A nanobody against a bacterial methylated-DNA--[protein]-cysteine S-methyltransferase

Target methyltransferase: MVPPASEYKNLTPFQRRVYETVLLIRPGEVRSYKWVAKKAGFPGAHRAVGQALKRNPYIGIVPCHRVIKNDGSLGGFAKGEGAKRKLLKREGVDVK

Starting nanobody: EVQLVESGGGLVQAGGSLRLSCVASGITYSLYAVAWYRQPPGNERDWVATIPTFISDYADSVKGRFTVSRDNAKNTLYLQMNSLEPEDTATYYCWDYFLKIWGQGTLVTVSS

Computed backbone of the complex, before any changes:
Amino acid sequence: MVPPASEYKNLTPFQRRVYETVLLIRPGEVRSYKWVAKKAGFPGAHRAVGQALKRNPYIGIVPCHRVIKNDGSLGGFAKGEGAKRKLLKREGVDVK
Amino acid sequence: EVQLVESGGGLVQAGGSLRLSCVASGITYSLYAVAWYRQPPGNERDWVATIPTFISDYADSVKGRFTVSRDNAKNTLYLQMNSLEPEDTATYYCWDYFLKIWGQGTLVTVSS
Repeated sequence: MVPPASEYKNLTPFQRRVYETVLLIRPGEVRSYKWVAKKAGFPGAHRAVGQALKRNPYIGIVPCHRVIKNDGSLGGFAKGEGAKRKLLKREGVDVK
Repeated sequence: EVQLVESGGGLVQAGGSLRLSCVASGITYSLYAVAWYRQPPGNERDWVATIPTFISDYADSVKGRFTVSRDNAKNTLYLQMNSLEPEDTATYYCWDYFLKIWGQGTLVTVSS
């Protein structure tokens, strides 16, 4: 599926930076919301990162399932925790 | 129909440099997020670098030697490869994250 260019340009600068930062996370890796906030240039904005990922319009391209809480627990996911765990397990990641 | 076209490959001596290009052709489509991969002879494709619009990341084996950049006016992405080693010999491909398409590849051969 190819996302339309108009949807990408309608993203806020914050959303764009967050989604592009998450694209850097390779299969088999996970990063925290705090890491994403810092890497995206908004240190301390980890709660806002969580909201942006919950609203991710590019599921299947932007791998928001690879972002977890700093303590190693899953956190939220647009399609539920069960789906997130399943996607991570397919990539070789077991999360408590 | 959109096609990705890599160019700039060739034969170079160890320690040398090359600059690869990746351009989208066929329609007006802005390259938002691209990765460079390489496939050494007889091996699988390996990730080299990822280029979103504001940030980039590199495989450990190329950090400090390879740099990505973009020219939005030309809708072109670049891979600058410095201090080349024979182990860098491969066909280099660009991959578009949104279109999920590969380019045709450009061969880089590094001789000692």

The site is largely helical and runs from target A5 and Y8, across R17, E20, L23 and L24, to K39, with loop residues R26, Y58, G60 and I61 alongside. The binder meets it through all three CDR loops and framework residue W47. Numbering is sequential along each chain, with no antibody scheme. All structures and changes in binding here are computed, not measured.

Trial 1. The first swap is D to W at position 57, in the binder's CDR2, where the aspartate rests against target L24. The variant is predicted to lose a great deal of affinity. It has no reliable modelled placement, so the cause is uncertain, though the large indole may not fit.

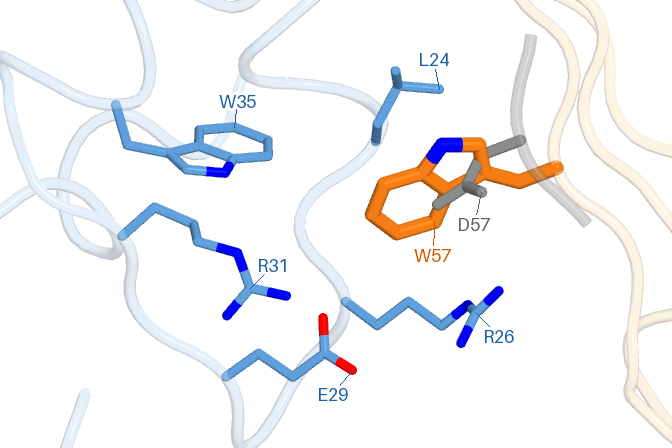
D to W at position 57 near target L24, R26 and W35, with the old side chain gray, the new one orange and target residues blue. Dashes in these pictures mark polar contacts in a single prediction; the text goes by what most predictions agree on, which may be fewer bonds.

Trial 2. Next is T to I at position 53, in CDR2, where the threonine hydrogen-bonds to target E20 through both side chain and backbone. If the binder takes on this swap, its engagement will likely be impaired. The complex cannot be modelled with confidence, but isoleucine has no hydroxyl to offer E20, which may be the cost.

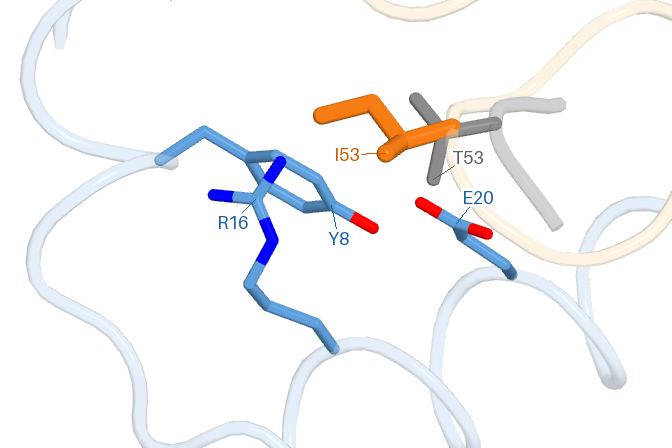
T to I at position 53, with target Y8, R16 and E20.

Trial 3. The same E20-bonded threonine is swapped again, T to E at position 53. Taken on its own, this is predicted to favor binding, and it is carried forward. The glutamate forms a salt bridge with target R16 and keeps the backbone bond to E20. Binder I55 gains its own backbone bond to E20, although it and P52 leave L24. The salt bridge plausibly outweighs having a like charge near E20.

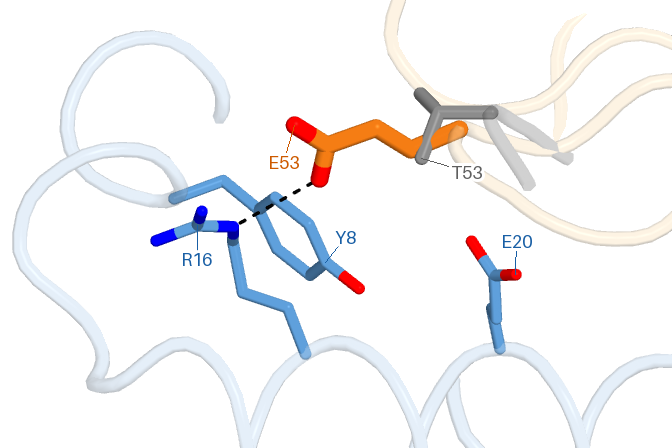
T to E at position 53, with target Y8, R16 and E20.

Trial 4. In CDR1, the swap is Y to L at position 32, whose ring lies against target Y8. The variant is predicted to be a worse binder than the best design so far. Leucine touches A5, Y8 and K9, while binder I55 loses its backbone bond to E20. The wider reach may not make up for losing an aromatic partner for Y8.

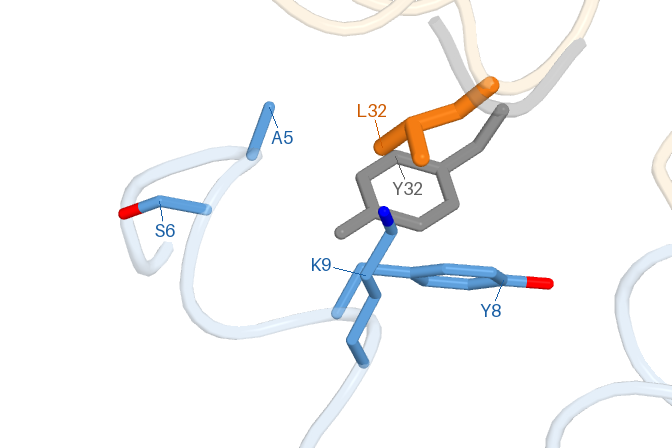
Y to L at position 32, with target A5, Y8 and K9.

Trial 5. Back in CDR2, the swap is I to V at position 55, where isoleucine touches target K39 and bonds to E20 through its backbone. Relative to the best design so far, this makes a poorer predicted binder. Valine touches L24 and makes neither earlier contact. Being a carbon shorter, it may fill the space less well.

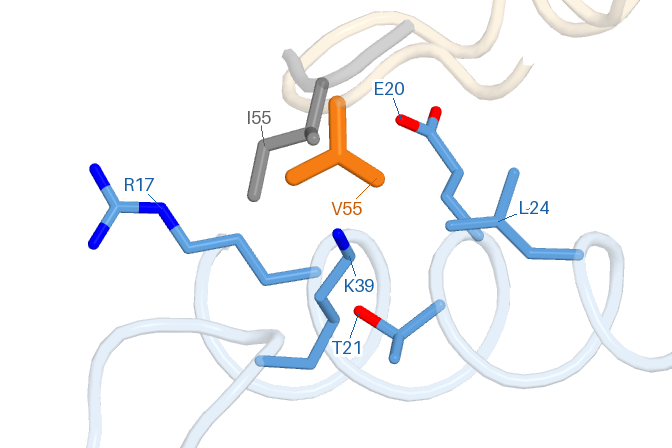
I to V at position 55, with target E20, L24 and K39.

Trial 6. The swap E to D at position 53 shortens the binder side chain that pairs with target R16. The variant's predicted affinity falls sharply. No trustworthy pose emerges, but since the charge is unchanged, aspartate may be too short to reach R16 while still sitting near the negative E20.

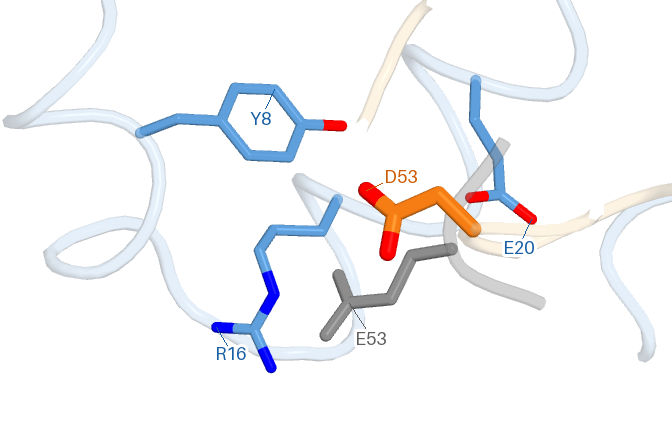
E to D at position 53, laid onto the earlier design's pose, with target Y8, R16 and E20.

Trial 7. The swap Y to W at position 32 enlarges the binder ring that meets target Y8. With it, engagement will likely be severely impaired. Tryptophan touches and hydrogen-bonds to both Y8 and E20, while binder I55 loses its backbone bond to E20. These contacts do not explain so large a drop, though the extra bulk may disturb the neighboring CDR2.

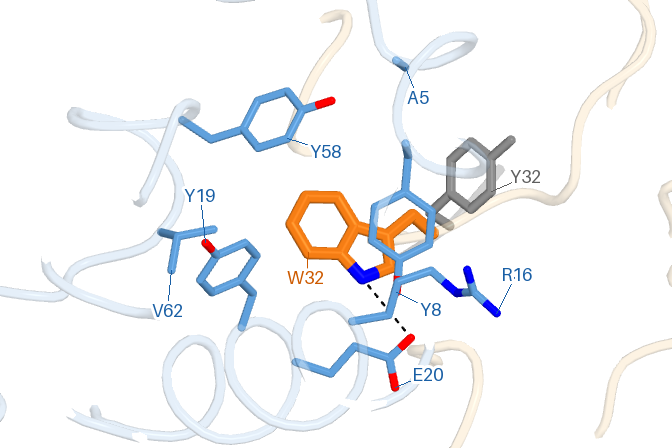
Y to W at position 32, with target Y8, R16 and E20.

Trial 8. The swap E to K at position 53 reverses the binder's charge between target R16 and E20. By itself, it appears in the model to disfavor binding strongly. The variant's placement is unresolved. Lysine could in principle pair with E20, but it gives up the salt bridge and probably repels R16.

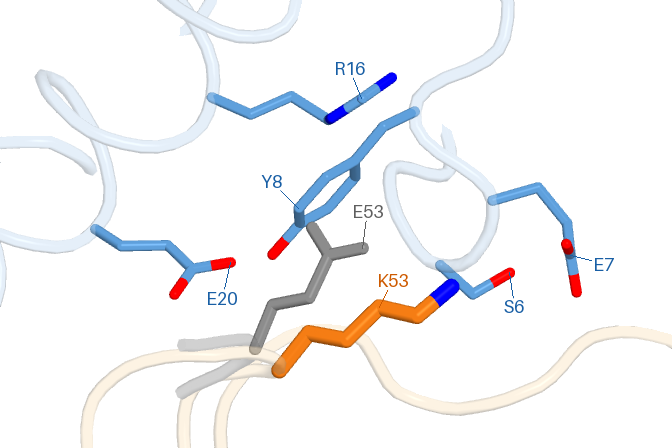
E to K at position 53, with target Y8, R16 and E20.

Trial 9. In CDR3, the swap is Y to M at position 97, where the tyrosine leans on target L23. The variant is predicted to bind far worse than the best design so far. There is no dependable structure to inspect, but a flexible methionine may cover L23 less well than a flat ring.

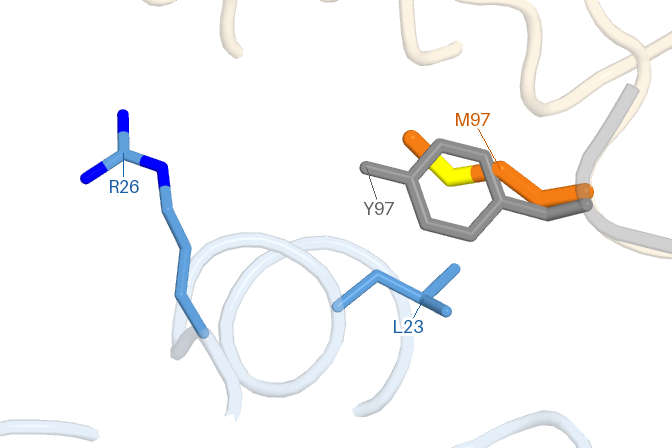
Y to M at position 97, with target L23 and R26.

Trial 10. The swap Y to S at position 32 removes the binder ring beside target Y8. This makes a much poorer predicted binder than the best design so far. Serine still touches Y8, but binder T50 leaves L24 and I55 again loses its bond to E20. So small a side chain probably buries little of Y8.

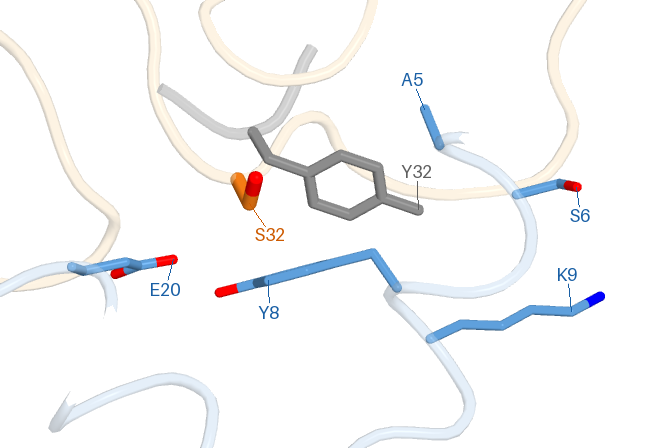
Y to S at position 32, with target A5, Y8 and K9.

Trial 11. The swap I to Y at position 55 puts a ring where the binder touches target K39 and bonds to E20. The variant is expected to lose much of its affinity. It cannot be placed reliably on the target. Together with the valine result, this suggests a space suited to isoleucine's size and shape.

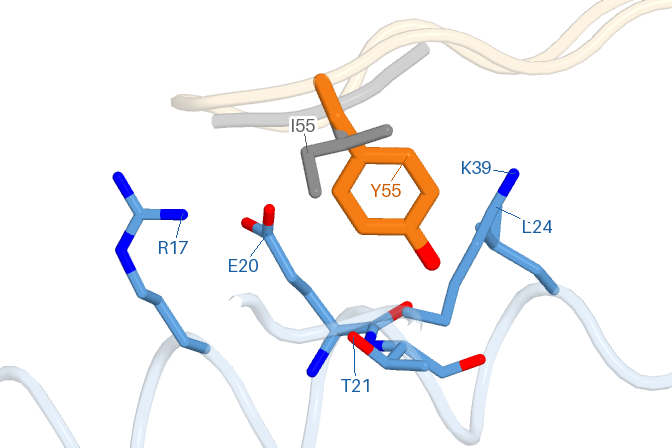
I to Y at position 55, laid onto the earlier design's pose, with target E20, L24 and K39.

Trial 12. In CDR3, the swap is F to L at position 98, whose ring sits among target A5, Y8, Y58 and I61. If the binder adopts it, engagement will likely weaken. Leucine keeps A5, Y8 and Y58 but misses I61, and binder I55 loses its bond to E20. The smaller side chain seems to underfill this hydrophobic patch.

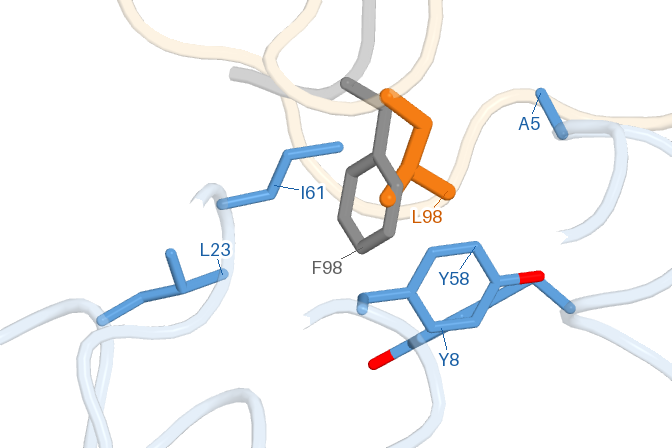
F to L at position 98, with target A5, Y8, Y58 and I61.

Trial 13. In CDR2, the swap is P to G at position 52, where proline presses against target E20. On its own, this is predicted to favor binding strongly, and it is carried forward. Glycine only grazes E20, while binder I55 gains contact with T21 and F98 loses A5. Removing the rigid proline ring may let the loop settle better against the helix.

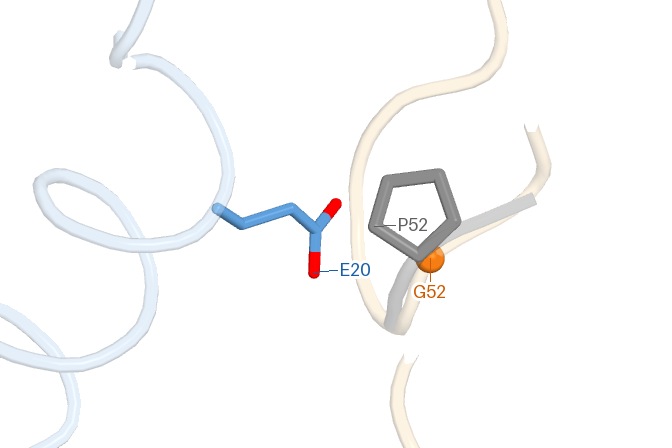
P to G at position 52, with target E20.

Trial 14. The swap F to S at position 98 removes a binder ring that now contacts target Y8, L23, Y58 and I61. The variant is predicted to be a far worse binder than the best design so far. The binder shifts: serine touches only target V2, and Y29 and Y32 lose S6 and K9. A new salt bridge from binder D57 to K39 and a hydrogen bond from E53 to Y8 do not compensate, suggesting that the ring anchors the pose.

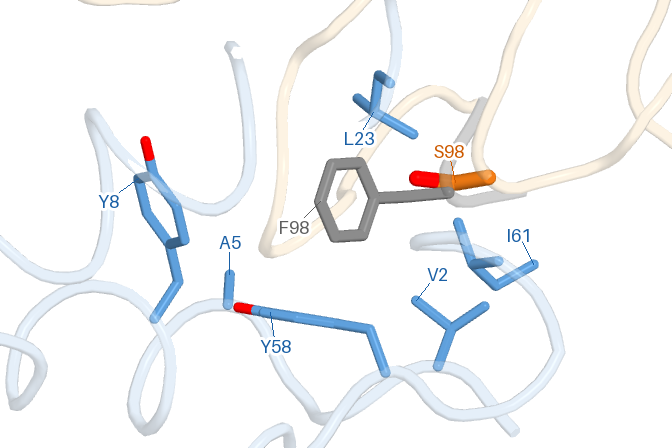
F to S at position 98, with target V2, Y8, L23, Y58 and I61.

Trial 15. The swap Y to W at position 97 enlarges the binder ring on target L23. Against the best design so far, this gives a poorer predicted binder. Tryptophan keeps the L23 contact and binder I55 gains contact with E20, so the contacts leave the loss unexplained.

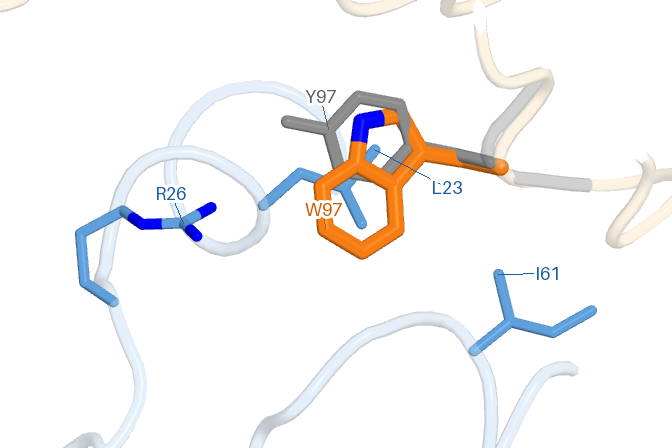
Y to W at position 97, with target L23, R26 and I61.

Trial 16. The swap G to S at position 52 adds a small side chain where the binder just brushes target E20. The variant is predicted to keep about the same affinity, and glycine stays. Serine hydrogen-bonds to E20, and binder Y32 bonds to the backbone of A5 and S6. Meanwhile, binder F54 no longer rests against E20, I55 loses its bond to it, and F98 leaves L23. The gains and losses may cancel.

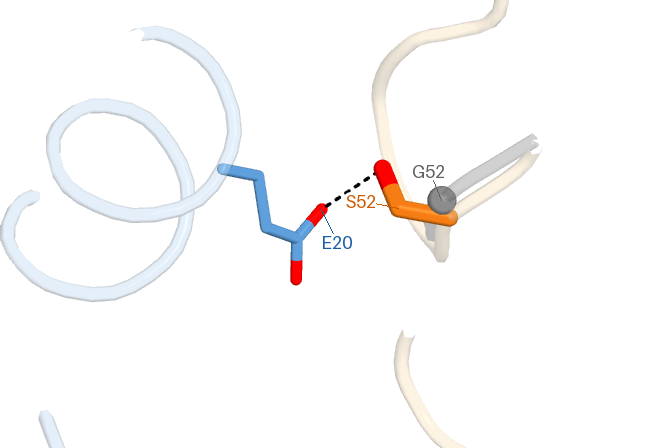
G to S at position 52, with target E20.

The best design overall comes from trial 13 and carries T to E at position 53 and P to G at position 52. It is predicted to bind far better than the start, with moderate confidence in the modelled interface.

Final nanobody: EVQLVESGGGLVQAGGSLRLSCVASGITYSLYAVAWYRQPPGNERDWVATIGEFISDYADSVKGRFTVSRDNAKNTLYLQMNSLEPEDTATYYCWDYFLKIWGQGTLVTVSS

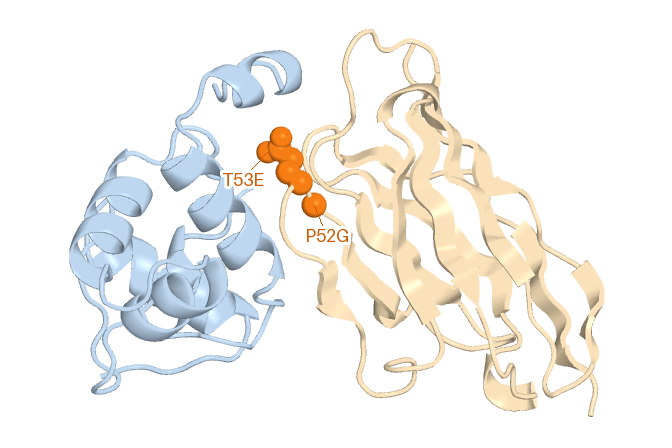
The final complex, with the target pale blue, the binder pale orange and the side chains that differ from the start as orange spheres.

Against this target, the predictions favor a CDR2 that lies close along the helix, with the backbone of binder positions 53 to 55 bonding to target E20. They favor glycine or serine over proline at 52, a glutamate at 53 long enough to reach target R16, and isoleucine at 55 against T21, L24 and K39. Around that loop they favor single aromatic rings: tyrosine at 32 on target Y8, tyrosine at 97 on L23, and phenylalanine at 98 among Y8, L23, Y58 and I61. They disfavor shortening the acid at 53 or making it basic or hydrophobic, valine or tyrosine at 55, non-aromatic replacements for the three rings, and tryptophan at 32, 57 or 97.